Biochemist: This site on a bacterial Fe2OG dioxygenase domain-containing protein mixes aromatic rings and a methionine with acidic and hydroxyl side chains. How does a nanobody cover the greasy parts while satisfying the polar ones?

The target is: MSLSPVRAWFPTQIYCTPLQTRGLDRLNAELATECRQLRDYDDEGRRWSVKNYPGGYTSYASMNTLHTFSSSFGDLERKLTRHVRAYAKILDMDLRGREIRMSDCWVNIMPENTAHSMHLHPNSFISGTYYVATPAGCPGLKFEDPRLASLMAAPPKLSAARDANRLYTTYPAQAGNVILFESWLRHEVAQNRTSEERISISFNYTWS

The starting nanobody is: EVQLVESGGGLVQAGGSLRLSCVASGISASKIYMAWYRQPPGNERDWVATILGDFKKYADSVKGRFTVSRDNAKNTLYLQMNSLEPEDTATYYCWDPRRKIWGQGTLVTVSS

Predicted starting complex, target first:
Amino acid sequence: MSLSPVRAWFPTQIYCTPLQTRGLDRLNAELATECRQLRDYDDEGRRWSVKNYPGGYTSYASMNTLHTFSSSFGDLERKLTRHVRAYAKILDMDLRGREIRMSDCWVNIMPENTAHSMHLHPNSFISGTYYVATPAGCPGLKFEDPRLASLMAAPPKLSAARDANRLYTTYPAQAGNVILFESWLRHEVAQNRTSEERISISFNYTWS
Amino acid sequence: EVQLVESGGGLVQAGGSLRLSCVASGISASKIYMAWYRQPPGNERDWVATILGDFKKYADSVKGRFTVSRDNAKNTLYLQMNSLEPEDTATYYCWDPRRKIWGQGTLVTVSS
């Protein structure tokens, strides 16, 4: 057996795949139209965004159950739930006969010069994002090593460190893709330096 | 506190019409982001229609037959249902997505 003296344990596992094999363009066109219409009419969400998401729009504090709002968001919720069940199975989660349910579903619209700071989701177990519109060069989703706070005495990584040893990794934002991660995983979106809007739909799942 | 109360349900012949009302208390109807749902007997709740400002959207099964509207003076949201079919038989609910509040529901029965 020609094994390295090192074995990798406790992987952080991130799920990323297209939502479905066909019909993404039509679904995304419907979702993009609805997301922009929601922004235009959501006075409360726009006011909250001025303070909490400068330059951008999010329905996080105003319209955060969008899976119950329209048939397009309802279709998305059903499809996302299949992916979440698959992800929970890949992670060997024992749900003890309890239901997996989407608890929150909201829109983010990021025009030029908007960003979303590093955060996590403390009241759920699986979180994710579906990408509706992703202009070329728009920022991806950047994840942080969950052990970072425990590494205070460790030397820095080499600039040429392998991806598996880096403290951060970024998944590209591609329209039609789902990204799922466990809700304790810290993430951010860097500044959108493109002149077009990045549109995503974020969500949380609970098990109870 | 904030409450939503539906009314206007009843028994109606196929091809007939009904207007459902959802009276909001504890908030101004001018700020209500509202959806209508229905629950057919023995089935899950299905989305019917949404109103947000002037934005209105309808399920394919009710397009052209149902209309949502708002009367701010009466703090009331409406669902006008025309050309009713037996498949429209359900308990109808109004839903405030922002406050996560359901109404109590009003039963609509469409006989053939």

Structural biologist: All structures and effects on binding here are computed, with no assay behind them. Numbering is sequential along each chain, and every substitution is in the binder.

Biochemist: D54 in CDR2 has no steady target contact. Is D54->E an upgrade?

Structural biologist: No, more of a predicted sidegrade. The longer acid finds no partner either, so the start remains the running best.

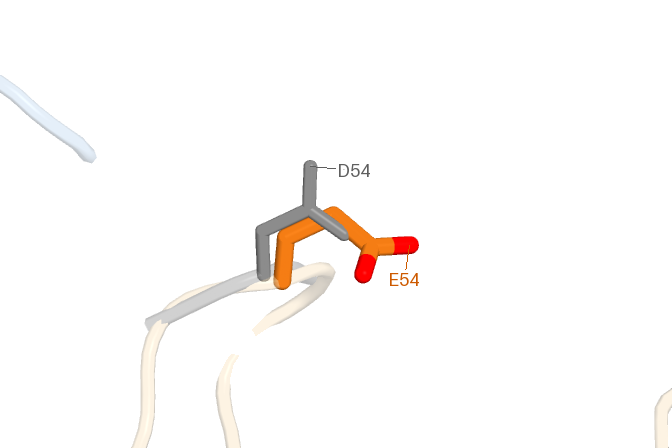
D54->E, with the old side chain gray and the new orange; target residues, blue elsewhere, are too distant to draw. Here and below, any dashes link polar atoms that lie close in one sampled model; the discussion ignores those that don't recur across predictions.

Biochemist: R98 in CDR3 touches target S62 and forms a salt bridge with target E44. What is the expected effect of R98->T?

Structural biologist: It is expected to diminish binding. No reliable pose emerges, perhaps because threonine lacks arginine's reach and charge.

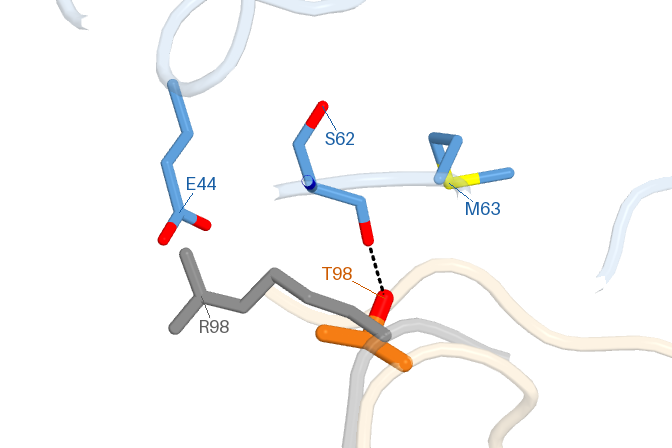
R98->T with target E44, S62 and M63.

Biochemist: Y33 in CDR1 rests on target M63. Is the Y33->N mutant stronger or weaker than the running best?

Structural biologist: Weaker, by prediction, and its placement is uncertain. Asparagine probably cannot cover methionine as the ring does.

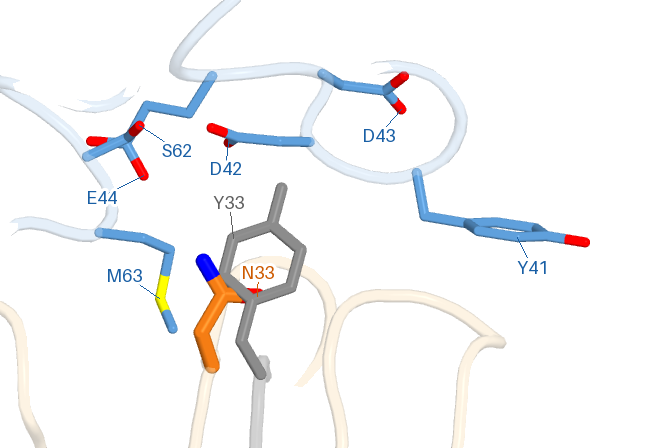
Y33->N with target Y41, D42, S62 and M63.

Biochemist: M34 in CDR1, and D54 and K56 in CDR2, lack steady contacts. Is combining M34->A, D54->S and K56->R beneficial, detrimental or neutral?

Structural biologist: Neutral, as modelled. S54 grazes target Y41 and the others stay unengaged, so little seems to change.

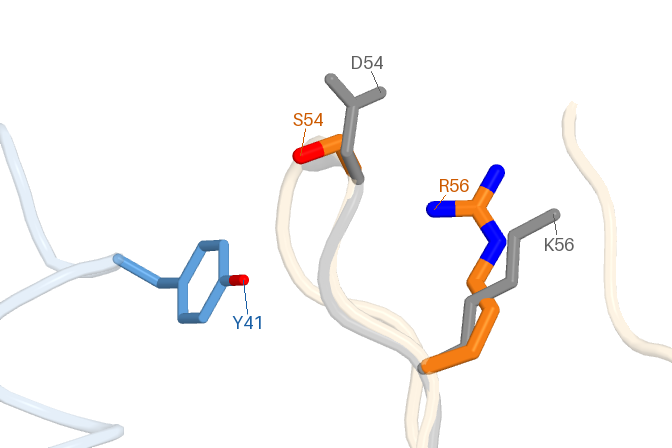
D54->S and K56->R with target Y41.

Biochemist: Back at the arginine beside target E44 and S62, does R98->S improve, impair or maintain binding?

Structural biologist: It is predicted to impair it, with no dependable pose. Like threonine, serine presumably cannot replace a long, positive side chain.

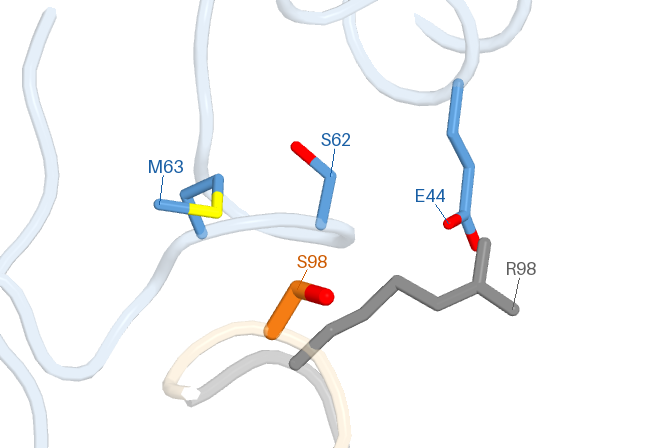
R98->S with target E44, S62 and M63.

Biochemist: K57 in CDR2 touches target S70 and pairs with the charge of target E34. How does K57->L compare with the running best?

Structural biologist: It probably outperforms it, and is carried forward. Leucine lies against target F69, suggesting that covering this ring is worth more than the salt bridge.

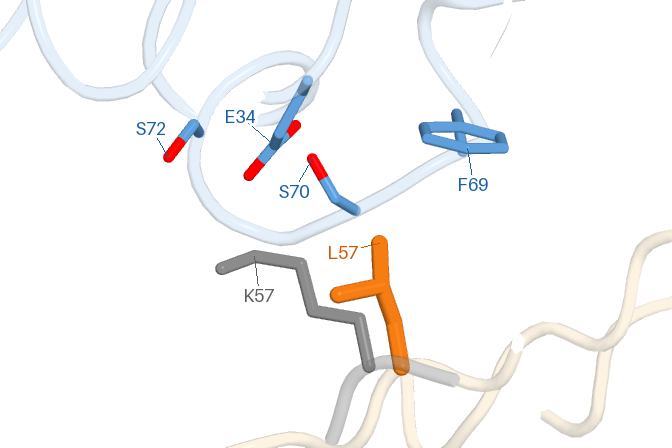
K57->L with target E34, F69 and S70.

Biochemist: P97 in CDR3 makes a backbone hydrogen bond to target T65. Is P97->I an upgrade?

Structural biologist: No, a computed sidegrade. Isoleucine keeps that bond and touches target M63, T65 and F69, while binder Y33 gains a hydrogen bond to target D42. The extra contacts bring no evident benefit.

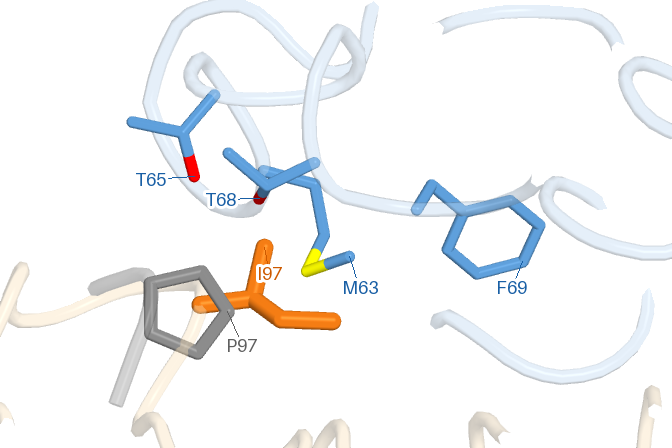
P97->I with target M63, T65, T68 and F69.

Biochemist: F55 in CDR2 sits against target Q37, Y41 and F69. What should I expect from F55->Q?

Structural biologist: Binding is expected to diminish sharply. Glutamine hydrogen-bonds to Q37 but leaves both rings, apparently a poor exchange for nonpolar packing.

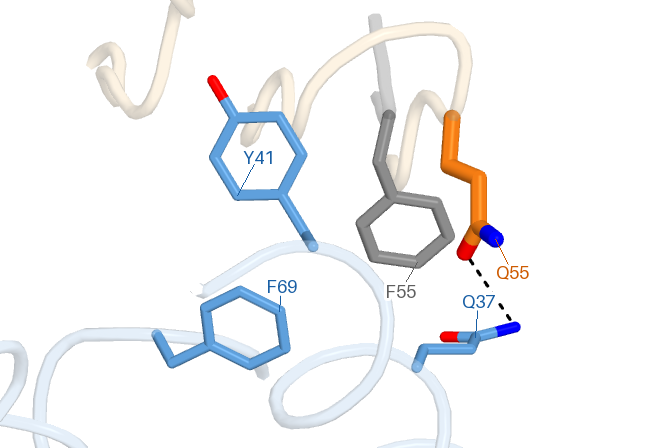
F55->Q with target Q37, Y41 and F69.

Biochemist: Returning to the proline bonded to target T65, does P97->S give a stronger or weaker binder?

Structural biologist: A stronger one, as predicted, so it joins L57. Serine only brushes T65, but binder Y33 now touches target T68, and binder K100 hydrogen-bonds to target N64. A freer backbone may let neighbours settle, though isoleucine's result suggests that removing proline is not enough.

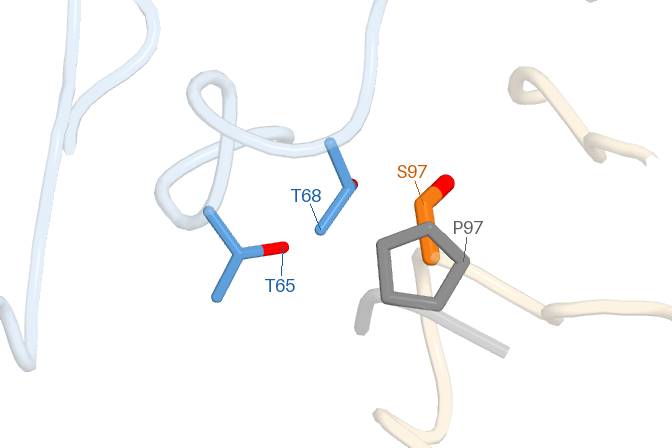
P97->S with target T65 and T68.

Biochemist: L52 in CDR2 nestles among target L38, Y41, M63 and F69. Which label fits L52->I: beneficial, detrimental or neutral?

Structural biologist: Strongly detrimental, in this prediction. Isoleucine loses L38 and Y41, and binder Y33 loses a hydrogen bond to target T68, despite polar gains in CDR3. Branching nearer the backbone may fit these surroundings poorly.

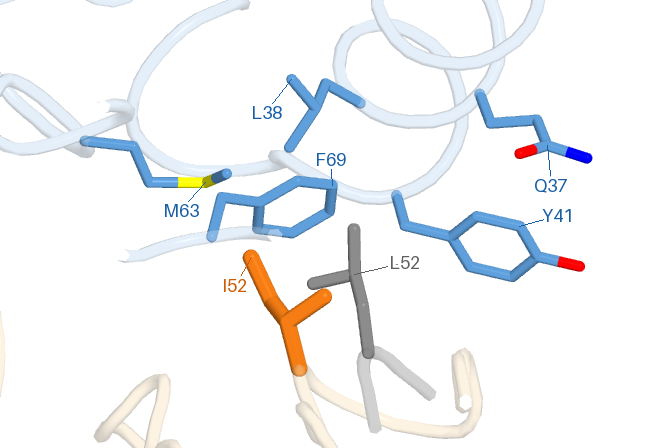
L52->I with target L38, Y41, M63 and F69.

Biochemist: L57 now touches target E34 and F69. Would L57->P improve, impair or maintain binding?

Structural biologist: It is predicted to impair it severely, with no trustworthy pose. Proline may distort the backbone as well as remove leucine's packing.

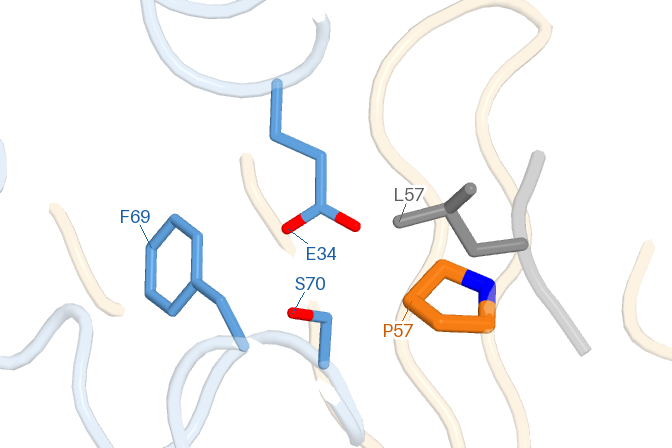
L57->P with target E34, F69 and S70.

Biochemist: W95 in CDR3 presses against target T68 and hydrogen-bonds to it. How does W95->Q compare with the running best?

Structural biologist: It probably underperforms by a wide margin, and cannot be placed reliably. Glutamine can also donate hydrogen bonds, so the broad ring likely matters.

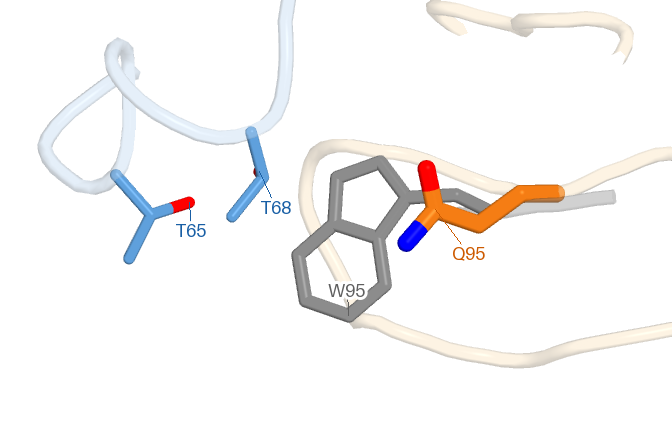
W95->Q with target T65 and T68.

Biochemist: Is L52->Y an upgrade on the leucine among target L38, Y41, M63 and F69?

Structural biologist: No, a large predicted downgrade, without a convincing pose. Tyrosine may be too bulky for that space.

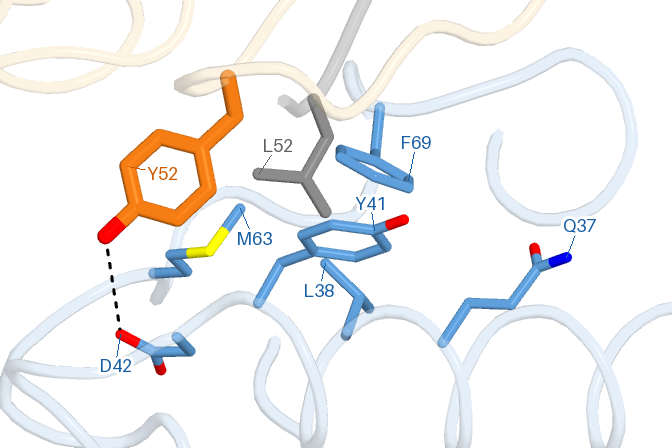
L52->Y with target L38, Y41, M63 and F69.

Biochemist: F55 still contacts target Q37, Y41 and F69. Briefly, what is the expected effect of F55->L?

Structural biologist: It is expected to enhance binding, and is kept alongside L57 and S97. Leucine retains Q37 and Y41 but loses F69. The contacts alone don't explain the gain, though a smaller nonpolar group may fit more easily.

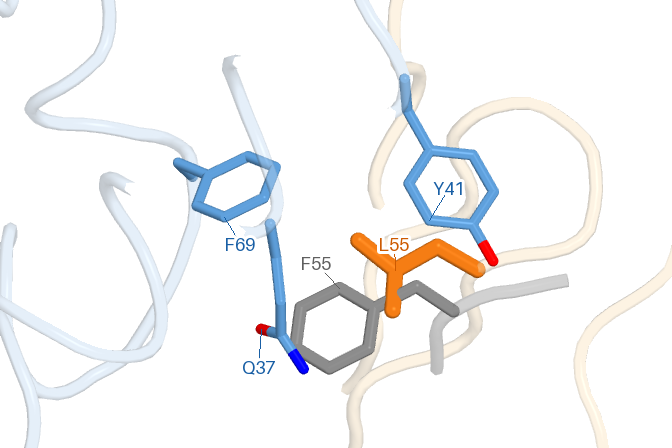
F55->L with target Q37, Y41 and F69.

Biochemist: With L55 present, L52 touches target Y41 and M63. Is L52->I stronger or weaker here?

Structural biologist: Neither; it is predicted to bind equivalently, so leucine stays. Isoleucine shifts to target F69, and binder Y33 trades hydrogen bonds with target T65 and T68 for one with D42. The earlier penalty apparently depends on having phenylalanine at binder position 55.

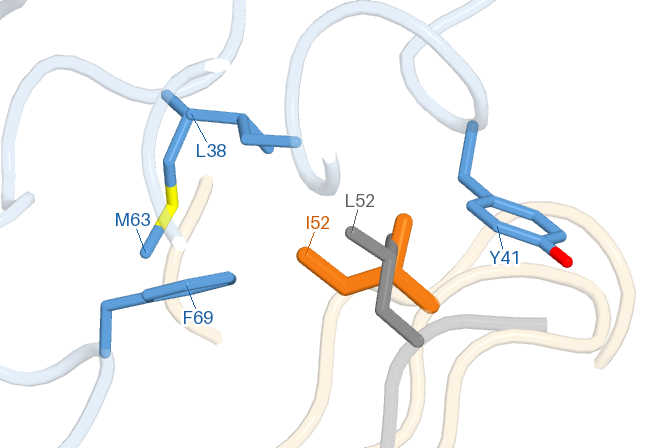
L52->I with target L38, Y41, M63 and F69.

Biochemist: K56 has no lasting target contact. Is K56->T beneficial, detrimental or neutral?

Structural biologist: Neutral, as computed. Threonine makes none either, which probably explains the indifference.

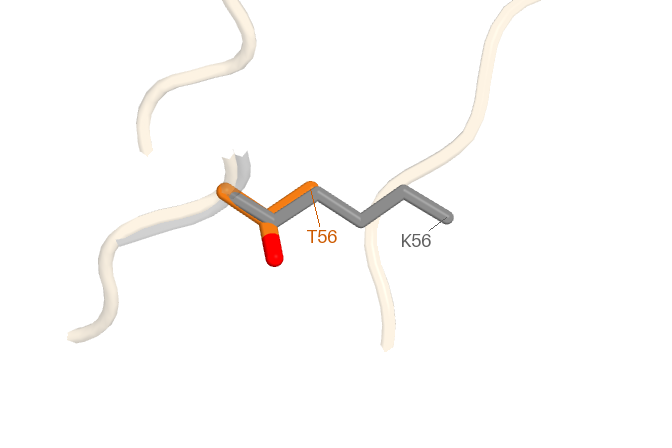
K56->T, with no target residue near enough to draw.

Biochemist: M34 remains unengaged, L52 touches target Y41 and M63, and D54 skims that Y41. Together, do M34->G, L52->I and D54->E improve, impair or maintain binding?

Structural biologist: They are predicted to improve it, and all are kept. G34 has no steady contact, I52 meets target F69, and E54 leans on target Y41. Binder Y33 again switches to target D42 and also reaches target S62. L52->I alone is neutral here, as is D54->E in the starting design, so no single substitution can take the credit.

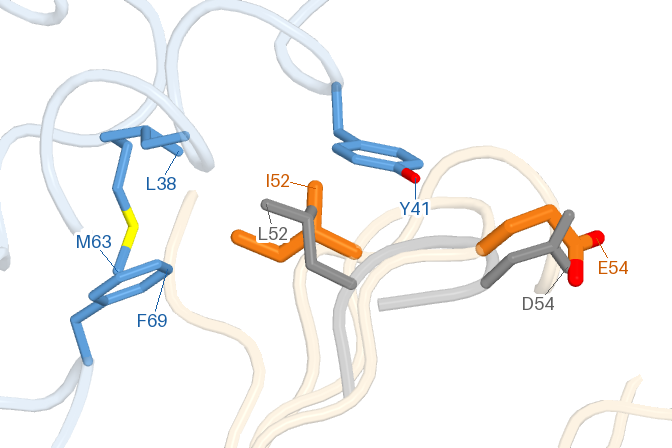
L52->I and D54->E with target L38, Y41, M63 and F69.

Biochemist: L55 now contacts target Q37, Y41 and F69. How does L55->I compare with the running best?

Structural biologist: It probably falls far short. Isoleucine keeps those partners, but binder Y37, W47 and R98 lose hydrogen bonds to the target backbone at T68, F69 and S62, respectively. Its branching may nudge the whole binder out of alignment.

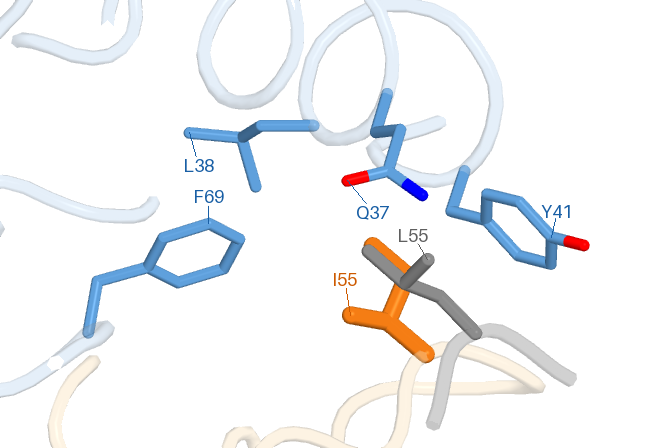
L55->I with target Q37, L38, Y41 and F69.

Biochemist: Which design is best overall?

Structural biologist: The one carrying M34->G, L52->I, D54->E, F55->L, K57->L and P97->S. It is predicted to bind far better than the start, with a confidently modelled interface.

Its sequence is: EVQLVESGGGLVQAGGSLRLSCVASGISASKIYGAWYRQPPGNERDWVATIIGELKLYADSVKGRFTVSRDNAKNTLYLQMNSLEPEDTATYYCWDSRRKIWGQGTLVTVSS

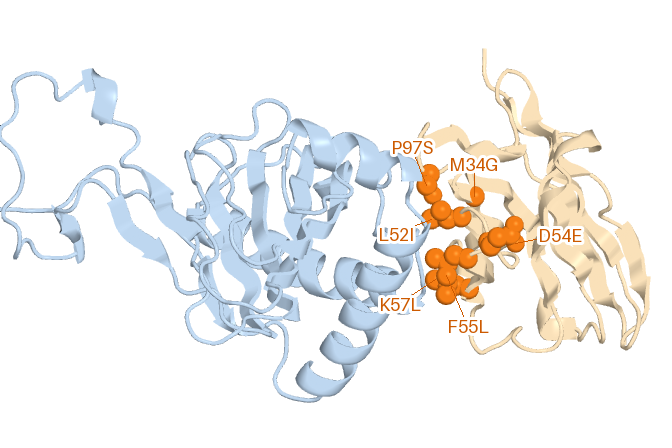
The final complex, with the target pale blue, the binder pale orange and the changed side chains as orange spheres.

Biochemist: What does this target want from a binder?

Structural biologist: The predictions favor nonpolar cover for target Y41 and F69, with leucine at binder positions 55 and 57, and leucine or isoleucine at 52 depending on its neighbours. Binder Y37, W47 and T50, never varied here, hydrogen-bond to the target backbone at T68 and F69. The predictions also favor the binder's aromatic Y33 and W95, a small serine at 97 and a long, positive R98, while binder K100 pairs with target D104. Binder position 56 tolerates the changes tried.

They disfavor smaller polar replacements at binder positions 33, 95 and 98, tyrosine at 52, proline at 57, and glutamine or isoleucine at 55. Shape appears to matter as much as greasiness, since even leucine and isoleucine are not freely interchangeable.